# Sequential mutants of an antibody Fv against a Rosistilla HEAT repeat protein

The target was a HEAT repeat domain-containing protein from Rosistilla, possibly a single domain of it: MPELEEVIDQLWLHNTFAEDPWTVDRAFAAIRDDGEIAIDGLIWALGHKDVGLKLLALRLLREFGEEAKRALQAVEKCLLDGNRLVRIAAGETVRLMQKFADQV

The starting antibody Fv, heavy chain (HC) then light chain (LC), each numbered sequentially from its first residue: VH: EVQLVESGGGLVQPGGSLRLSCVASGLDFNPYAMSWVRQAPGKGLEWVSAILSLSGDTYYSDSVKGRFTISRDSSMNTLYLQMDSLRVEDTAVYFCARTDFIYDEDENDLYILREYWGQGTLVTVSS VL: QSVVTQPPSVSAAPGQKVTISCSGGSFDLDGDSLSWYQQLPGTAPKLLIYDASFRPSGIPDRFSGSKSGTSATLDITGLQTGDEADYYCGTMDFDKAYYVFGGGTKLTVL

Folding the sequences together gives this model.
């Protein structure tokens, strides 16, 4: 619970309208060692209405790679998002995660 | 070529049940949604239900919630619609549809949709 | 329940242009999840436009979609007798997690 709140705080701190590789690198560094709690925070962000937060979460899920494959179901719902940028980012993320599933 | 073929329609009395099937062939490896859409005689399209390919999450219109159940077999090539407690207003042609979500990093349009429809199967609910 | 409104019918001569409107009191036009469908007599619907303005492969460019304010439009130019059909818009209602079609527009080519 307290650890999840810390992840959520980091996501809001790094929330940005436009994807910026520098910001993505800092956000990832802030949460990458939190393991499953980081993934829980990213799944939470995918359910939020804020477009920037969803885009950041999708981008960070791609950085986690195979470790984040349990998020695939939540990412799939973003293929139905009202925002086209979110749908594009979701498509890229699902495609990447399916490559990991096929390799196993 | 993707093909969708519905079956299982027929005549049934109010309160009865039917199970519709939709057999798909020629499928690509993409995330997709499958849907049931119905059209009463002389009327417009009405979305009924959908299921997502990866999560298996299901969605229902308010008009059918609690009475209809969407499902698929483990091979994921057959979609079902179990229709219980049928009413006269459920009379319609029922179409099966599949929407593929295609991410193509090599094209200017990185994200495209392809959608496929079956020919429909008629359900008549009449006393 | 979201209500999506279309004119019940439109008509024009072969070679002309027709515009079909789609509006909903509750659908969010900042979201781009609006589609257009053609249903020829006695057939299943066919997707013409997705995400307001994108054409699937195989749809000719005389079909075009756009979105402005609280409404969307489908333009059909160079009308052919084979375009005589019913046309539906459809969109996702993300608050209710369900899909909604408009009431449909019958196009007559005179």
């Amino acid at each position: 619970m307290p650890e999840l709140e810390e992840v959520i705080d980091q996501l809001w701190l790094h929330n940005t309208f436009a994807e910026d590789p520098w910001t993505v690198d800092r956000a990832f560094a802030a949460i990458r060692d939190d393991g499953e709690i980081a993934i829980d925070g990213l799944i939470w962000a995918l359910g939020h209405k804020d477009v920037g937060l969803k885009l950041l979460a999708l981008r960070l899920l791609r950085e986690f790679g195979e470790e984040a494959k349990r998020a695939l179901q939540a990412v799939e719902k973003c293929l139905l998002d009202g925002n086209r940028l979110v749908r594009i980012a979701a498509g890229e993320t699902v495609r990447l995660m399916q490559k990991f599933a096929d390799q196993v | 070529e993707v093909q969708l073929v519905e079956s299982g329609g027929g005549l049934v009395q109010p309160g009865g049940s039917l199970r519709l099937s939709c057999v798909a062939s020629g499928l690509d490896f993409n995330p997709y949604a499958m849907s049931w859409v119905r059209q009463a005689p002389g009327k417009g399209l009405e979305w009924v239900s959908a299921i997502l390919s990866l999560s298996g999450d299901t969605y229902y219109s308010d008009s059918v919630k609690g009475r209809f159940t969407i499902s698929r077999d483990s091979s994921m090539n057959t979609l079902y619609l179990q229709m219980d407690s049928l009413r006269v207003e459920d009379t319609a042609v029922y179409f099966c549809a599949r929407t593929d979500f295609i991410y193509d990093e090599d094209e200017n349009d990185l994200y495209i949709l392809r959608e496929y429809w079956g020919q429909g199967t008629l359900v008549t609910v009449s006393s | 329940q979201s209500v999506v409104t279309q004119p019940p019918s439109v008509s024009a001569a072969p070679g002309q242009k027709v515009t079909i409107s789609c509006s909903g009191g509750s659908f969010d036009l900042d979201g781009d999840s609006l589609s257009w469908y053609q249903q020829l007599p006695g057939t299943a619907p066919k997707l013409l436009i997705y995400d307001a303005s994108f054409r699937p492969s195989g749809i000719p460019d005389r079909f075009s979609g756009s979105k402005s304010g609280t409404s969307a439009t489908l333009d059909i130019t160079g009308l052919q007798t084979g375009d005589e059909a019913d046309y539906y818009c459809g969109t996702m209602d993300f608050d209710k997690a369900y899909y909604v079609f408009g009431g449909g527009t019958k196009l007559t080519v005179l």

Every pose and every ranking below came out of structure prediction; nothing here was measured at the bench.

## 1. Y to F at HC position 103

The first mutation was Y to F at position 103, in CDR-H3. Computed binding was essentially unchanged, so the template stayed as it was. In the template, HC Y103 lay against the target's G91 and E92 and formed a hydrogen bond with E92. F103 gave up that bond, since it has no hydroxyl, but its ring kept both packing contacts and also reached the target's R95. The added packing may have offset the lost hydrogen bond.

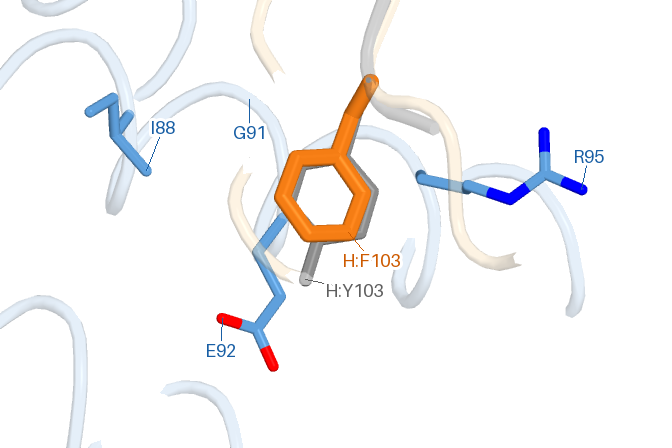
Close-up of Y to F at HC position 103, with the old side chain in gray, the new one in orange and target residues I88, G91, E92 and R95 in blue. Each close-up shows one of several predicted models, with close polar atoms joined by dashes; the text counts only contacts that most of the models share.

## 2. F to S at HC position 29

In CDR-H1, F was replaced by S at position 29. This mutant ranked higher than the template and replaced it. Both side chains made only marginal contact with the target's Q98, so little changed at the site itself. Elsewhere, HC D57 gained a hydrogen bond and packing with the target's Q73, while LC F94 lost its contact with G82. A small polar side chain probably suited the edge of the interface near polar Q98 better than a greasy ring with nothing to bury against, although the direct contacts explain the gain only in part.

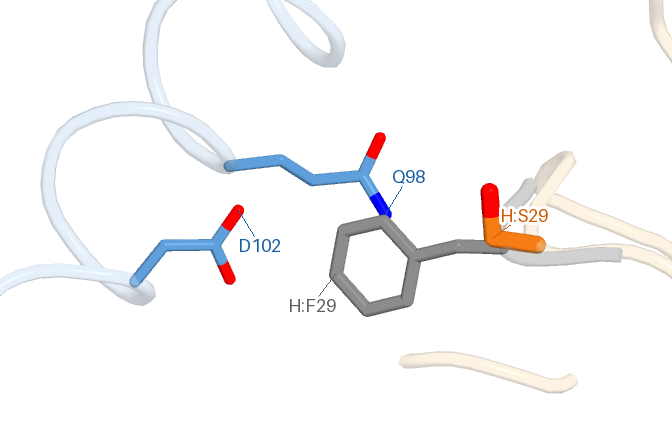
Close-up of F to S at HC position 29, with target residues Q98 and D102.

## 3. Y to P at HC position 103 and S to M at LC position 33

This mutant paired Y to P at HC position 103 with S to M at LC position 33, in CDR-L1. It was inferior by the score, and the template was kept. HC Y103 had packed against the target's G91, E92 and R95 and hydrogen-bonded to E92; LC S33 had rested on G82. Neither replacement side chain could be placed reliably. Proline has no aromatic ring to cover the surface that Y and F had both covered, which may have contributed. Because the mutations were made together, their separate effects are unknown.

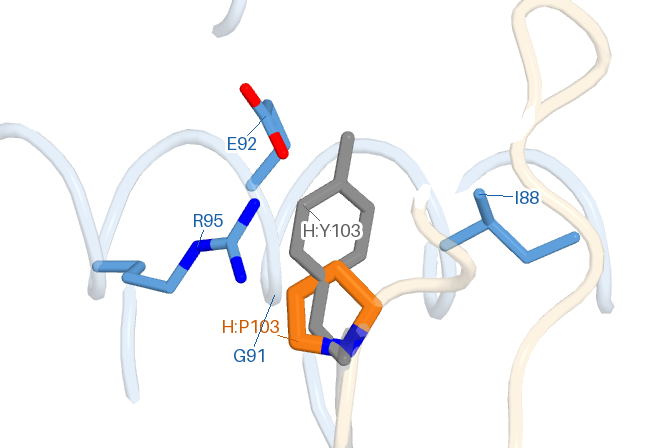
Close-up of Y to P at HC position 103, with target residues I88, G91, E92 and R95.

## 4. L to Y at HC position 52

Position 52, in CDR-H2, was changed from L to Y. Computed binding went down by a large margin, and the template was retained. HC L52 had packed against the target's E76, K77 and L80, placing an aliphatic side chain beside the hydrophobic L80. The prediction gave no dependable position for Y52, so those contacts could not be counted on. The likeliest reason is size: the bulkier ring may not have fitted the space that leucine had filled.

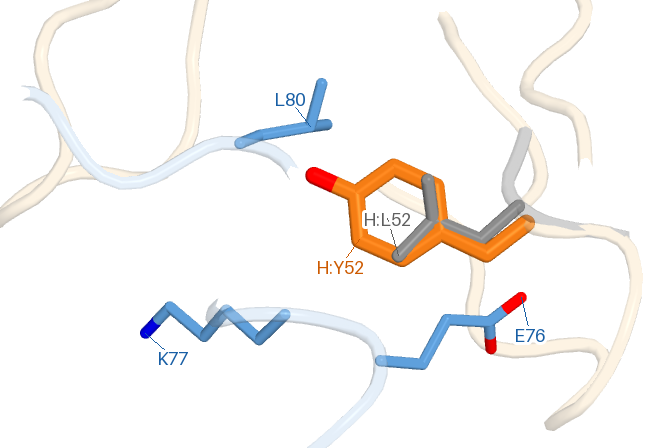
Close-up of L to Y at HC position 52, with target residues E76, K77 and L80.

## 5. A to L at HC position 33

Next came A to L at position 33, in CDR-H1. The mutant was superior by the score and became the new template. HC A33 had made no steady contact with the target, and L33 touched L80 only lightly. Around it, HC Y59 now packed against L80, and the side chain of LC D32 gained a hydrogen bond to the backbone of R84 and a salt bridge with R87. HC D57 lost both of its contacts with Q73. The larger aliphatic side chain may have helped by adding hydrophobic surface near L80.

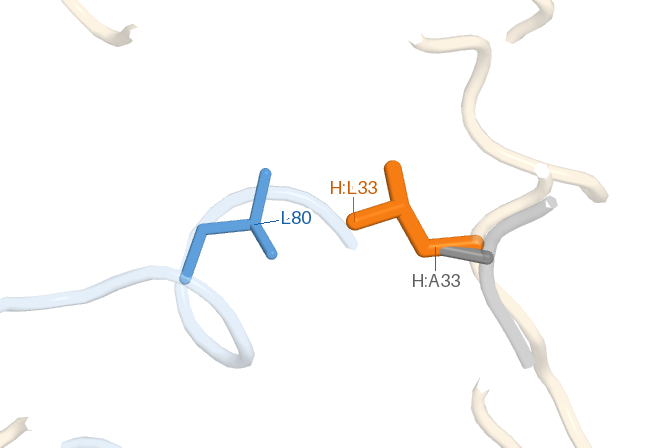
Close-up of A to L at HC position 33, with target residue L80.

## 6. P to W at HC position 31

A mutation of P to W was made at position 31, also in CDR-H1. The mutant ranked lower, and the template was unchanged. HC P31 had packed against the target's L79 and V94. W31 still reached V94 and added G91, but it lost L79, and HC Y111 no longer packed against R87. Both residues are hydrophobic, so size is the more probable problem: the large indole may have disturbed a fit that compact proline allowed.

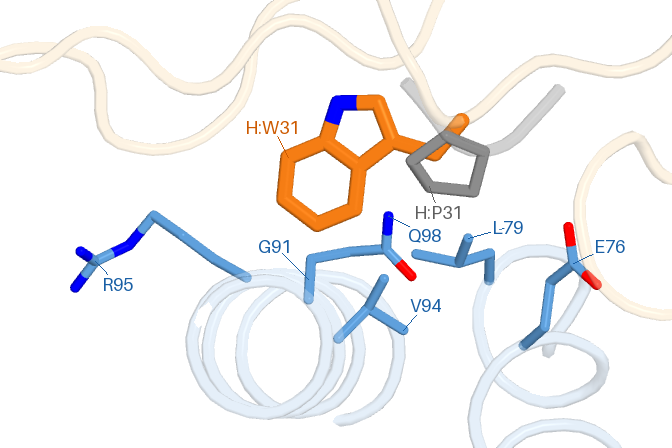
Close-up of P to W at HC position 31, with target residues E76, L79, G91, V94, R95 and Q98.

## 7. Y to R at HC position 59 and D to T at LC position 32

Two mutations were combined: Y to R at HC position 59, in CDR-H2, and D to T at LC position 32, in CDR-L1. Computed binding fell, and neither was carried forward. HC Y59 had packed against the target's L80, whereas R59 held no steady contact. LC D32 had formed a backbone-to-backbone hydrogen bond with G82, a side-chain hydrogen bond to the backbone of R84, packing against R84 and a salt bridge with R87; T32 only grazed G82. HC D57 gained a salt bridge and packing with K77, evidently without making up the difference. Uncharged threonine could not pair with R87, a plausible part of the loss, but the two effects were not separated.

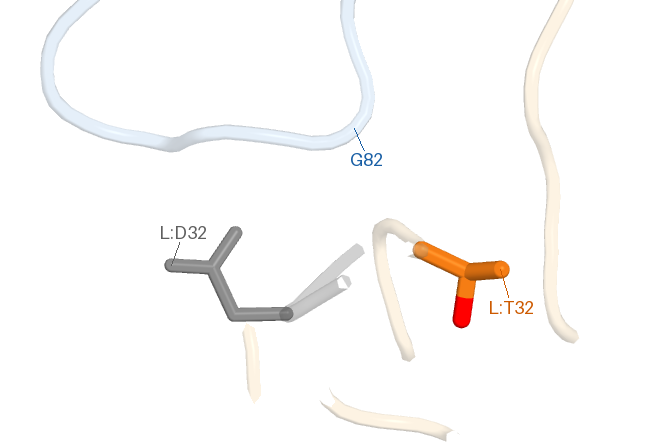
Close-up of D to T at LC position 32, with the old binder laid onto the new pose and target residue G82.

## 8. F to H at LC position 94

In CDR-L3, F was exchanged for H at position 94. The score hardly moved, and the template was kept. LC F94 had packed against the target's D81, while H94 made only slight contact with G82. Losing the phenylalanine packing with so little consequence suggests that this contact contributed little to predicted binding in this template.

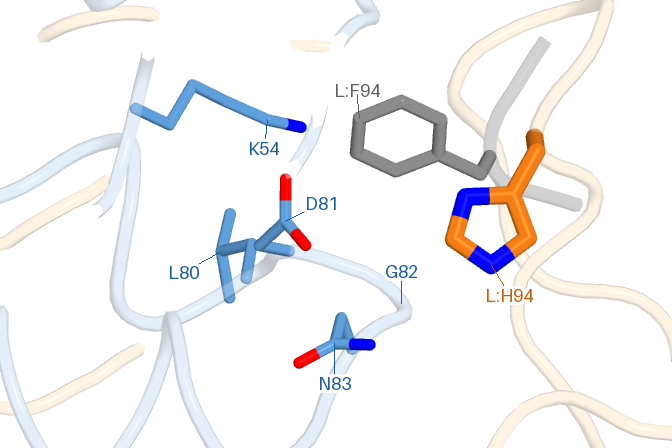
Close-up of F to H at LC position 94, with target residues K54, L80, D81, G82 and N83.

## 9. S to D at HC position 53 and L to G at HC position 54

Neighboring CDR-H2 residues were mutated together, S to D at position 53 and L to G at position 54. This mutant ranked far lower than the template, which remained in place. HC S53 had hydrogen-bonded to the target's E76 through both backbone and side chain; D53 kept no steady contact. G54 preserved the backbone hydrogen bond to E76 but lost the packing of L54 against L72 and E76. HC P31 also lost L79 and HC L52 lost L80, while D57 regained its contacts with Q73. An acid facing acidic E76 and a glycine with no side chain to pack both looked unfavorable, though this mutant could not divide the blame.

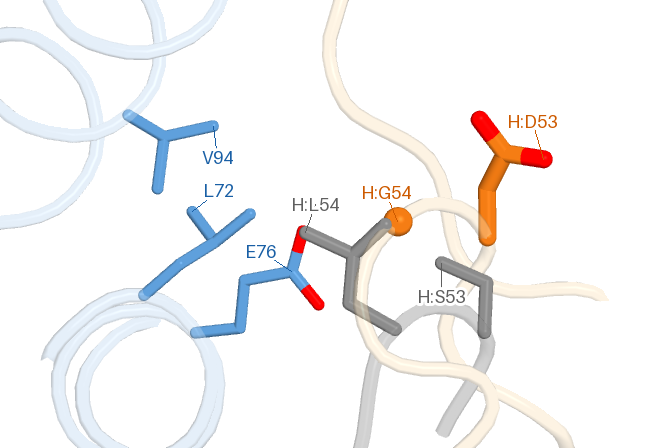
Close-up of L to G at HC position 54 and S to D at HC position 53, with target residues L72, E76 and V94.

## 10. Y to R at HC position 32 and F to M at LC position 54

This mutant carried Y to R at HC position 32, in CDR-H1, and F to M at LC position 54, in CDR-L2. It scored below the template and was not adopted. HC Y32 and R32 alike made only marginal contact with the target's E76. LC F54 had packed against R84, a contact that M54 largely lost, and the salt bridge between LC D32 and R87 disappeared as well. The loss of an aromatic face beside R84 may have mattered, but the pairing leaves that unproven.

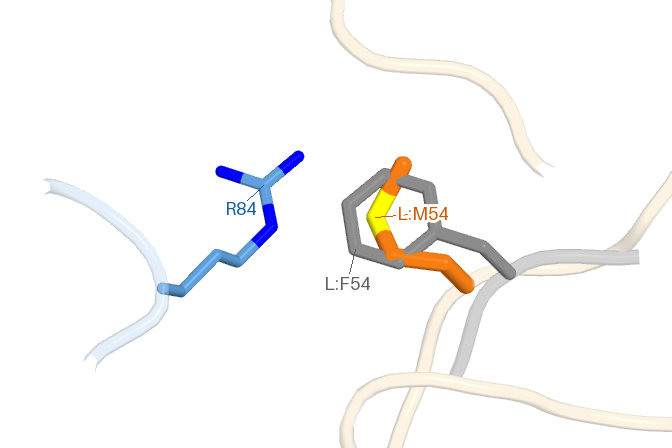
Close-up of F to M at LC position 54, with target residue R84.

## 11. Y to N at HC position 111, M to W at LC position 92 and A to N at LC position 97

Three mutations were introduced at once: Y to N at HC position 111, in CDR-H3, and M to W at position 92 and A to N at position 97, both in CDR-L3. Computed binding went up, and all three entered the new template. HC Y111 had packed against the target's R87 and I88; N111 only brushed R84. LC W92 kept the packing against L80 that M92 had made, and position 97 had no steady contact before or after. New contacts were a salt bridge from HC E105 to K99 and a backbone hydrogen bond from LC D32 to R87. Tryptophan's larger hydrophobic surface on L80 may have helped, but no single mutation can be credited.

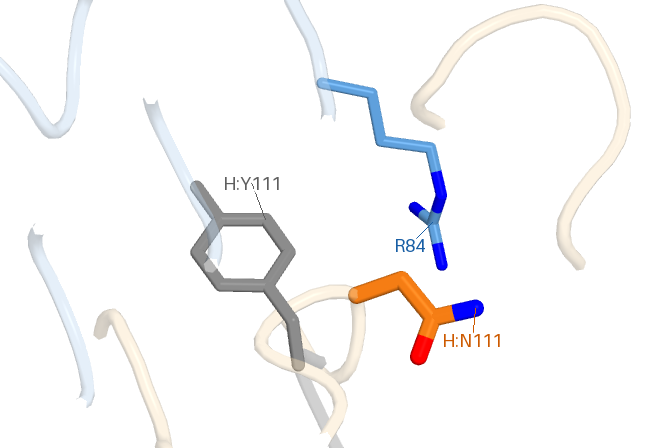
Close-up of Y to N at HC position 111, with the old binder laid onto the new pose and target residue R84.

## 12. S to D at HC position 53

Here S to D at position 53 was tested alone. The mutant was inferior by the score, and the template stood. D53 kept the backbone hydrogen bond to the target's E76 but lost the side-chain one, leaving two negative charges close together. Contacts from HC S29 to Q98, HC Y103 to R95 and HC E105 to K99 were also lost. Charge repulsion is the simplest explanation, and it shows that S to D was unfavorable without any change at position 54.

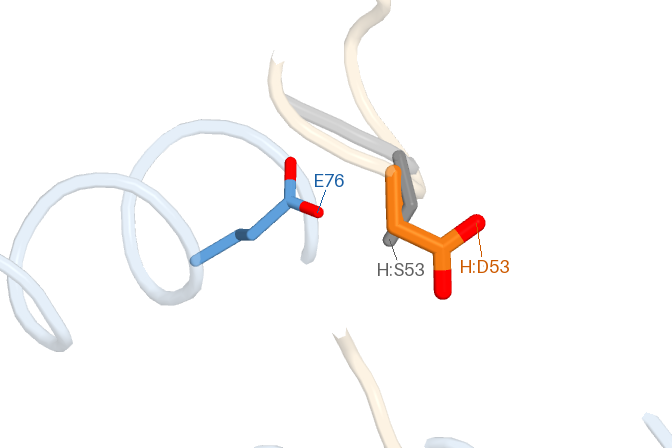
Close-up of S to D at HC position 53, with target residue E76.

## 13. L to K at HC position 52

Position 52 was revisited with L to K. Computed binding dropped steeply, and the template was retained. HC L52 had packed against the target's E76 and L80; K52 had no reliable placement. Lysine's positive charge might have been expected to suit E76, but it probably could not replace an uncharged aliphatic side chain next to L80.

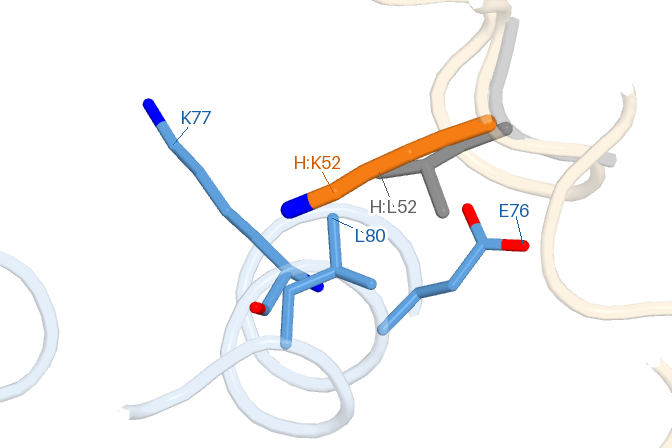
Close-up of L to K at HC position 52, with the mutant laid onto the earlier design's pose and target residues E76, K77 and L80.

## 14. E to M at HC position 105, L to D at HC position 110 and D to Q at LC position 32

This mutant combined E to M at position 105 and L to D at position 110, both in CDR-H3, with D to Q at LC position 32. It ranked lower, and none of the three was kept. HC E105 had packed against the target's R95 and formed salt bridges with R95 and K99; M105 packed against I88 instead. HC L110 had covered I88, but D110 made no steady contact. LC D32 lost its hydrogen bonds and its salt bridge with R87, and Q32 only skimmed G82. Removing two acids that faced basic residues probably hurt, although the individual shares are unknown.

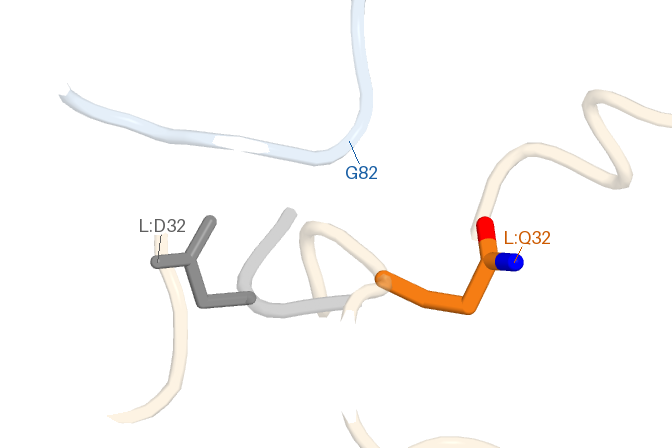
Close-up of D to Q at LC position 32, with the old binder laid onto the new pose and target residue G82.

## 15. D to K at HC position 57 and L to A at HC position 113

The mutations were D to K at position 57, in CDR-H2, and L to A at position 113, in CDR-H3. The mutant was superior by the score and became the template. HC D57 had made slight contact with the target's K77, while K57 packed against Q73. Position 113 had no steady contact with either residue. LC F94 gained packing against K77 and LC N97 a hydrogen bond to it, while HC P31 lost L79, HC S53 lost a hydrogen bond to E76 and LC F94 lost G82. These mixed changes do not clearly explain the gain, particularly as an acid near K77 would seem the better charge match.

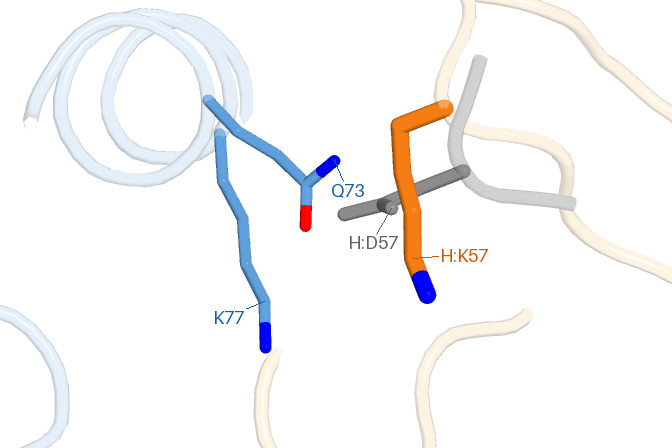
Close-up of D to K at HC position 57, with target residues Q73 and K77.

## Final design and what the target favored

The last template was the best design overall, with computed binding far above that of the start: VH: EVQLVESGGGLVQPGGSLRLSCVASGLDSNPYLMSWVRQAPGKGLEWVSAILSLSGKTYYSDSVKGRFTISRDSSMNTLYLQMDSLRVEDTAVYFCARTDFIYDEDENDLNIAREYWGQGTLVTVSS VL: QSVVTQPPSVSAAPGQKVTISCSGGSFDLDGDSLSWYQQLPGTAPKLLIYDASFRPSGIPDRFSGSKSGTSATLDITGLQTGDEADYYCGTWDFDKNYYVFGGGTKLTVL

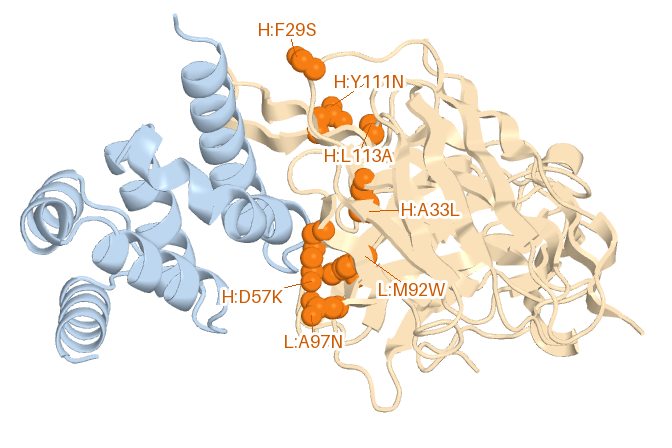
The whole final complex, with the target in pale blue, the binder in pale orange and the side chains that differ from the start as orange spheres.

The predictions favored a binder that covered the target's hydrophobic patches while matching the charges around them. In CDR-H2, HC position 52 called for leucine against L80 and E76, since both tyrosine and lysine were strongly disfavored. Position 53 favored serine beside E76, and aspartate was to be avoided. Leucine at position 54 packed against L72 and E76, but its replacement by glycine was tested only alongside S to D.

In CDR-H1, the predictions favored serine at position 29, leucine at 33 and compact proline rather than tryptophan at 31. In CDR-H3, an aromatic residue at position 103 suited G91, E92 and R95; tyrosine and phenylalanine performed alike, while proline failed in a paired mutant. Glutamate at 105 and leucine at 110 appeared suited to R95 and I88 respectively, though they were tested only together.

On the light chain, aspartate at position 32 matched R84 and R87, and both mutants lacking it ranked lower, each with other mutations present. Phenylalanine at 54 seemed useful against R84, with the same caution. Tryptophan at 92 was compatible with L80, while position 94 tolerated histidine in the one template where it was tried. The benefit of lysine at HC position 57 remained unexplained and was not separated from the change at 113. Overall, the predictions advised against placing acids near E76, giving up acids that face the arginines, or putting bulk or charge where leucine 52 met L80.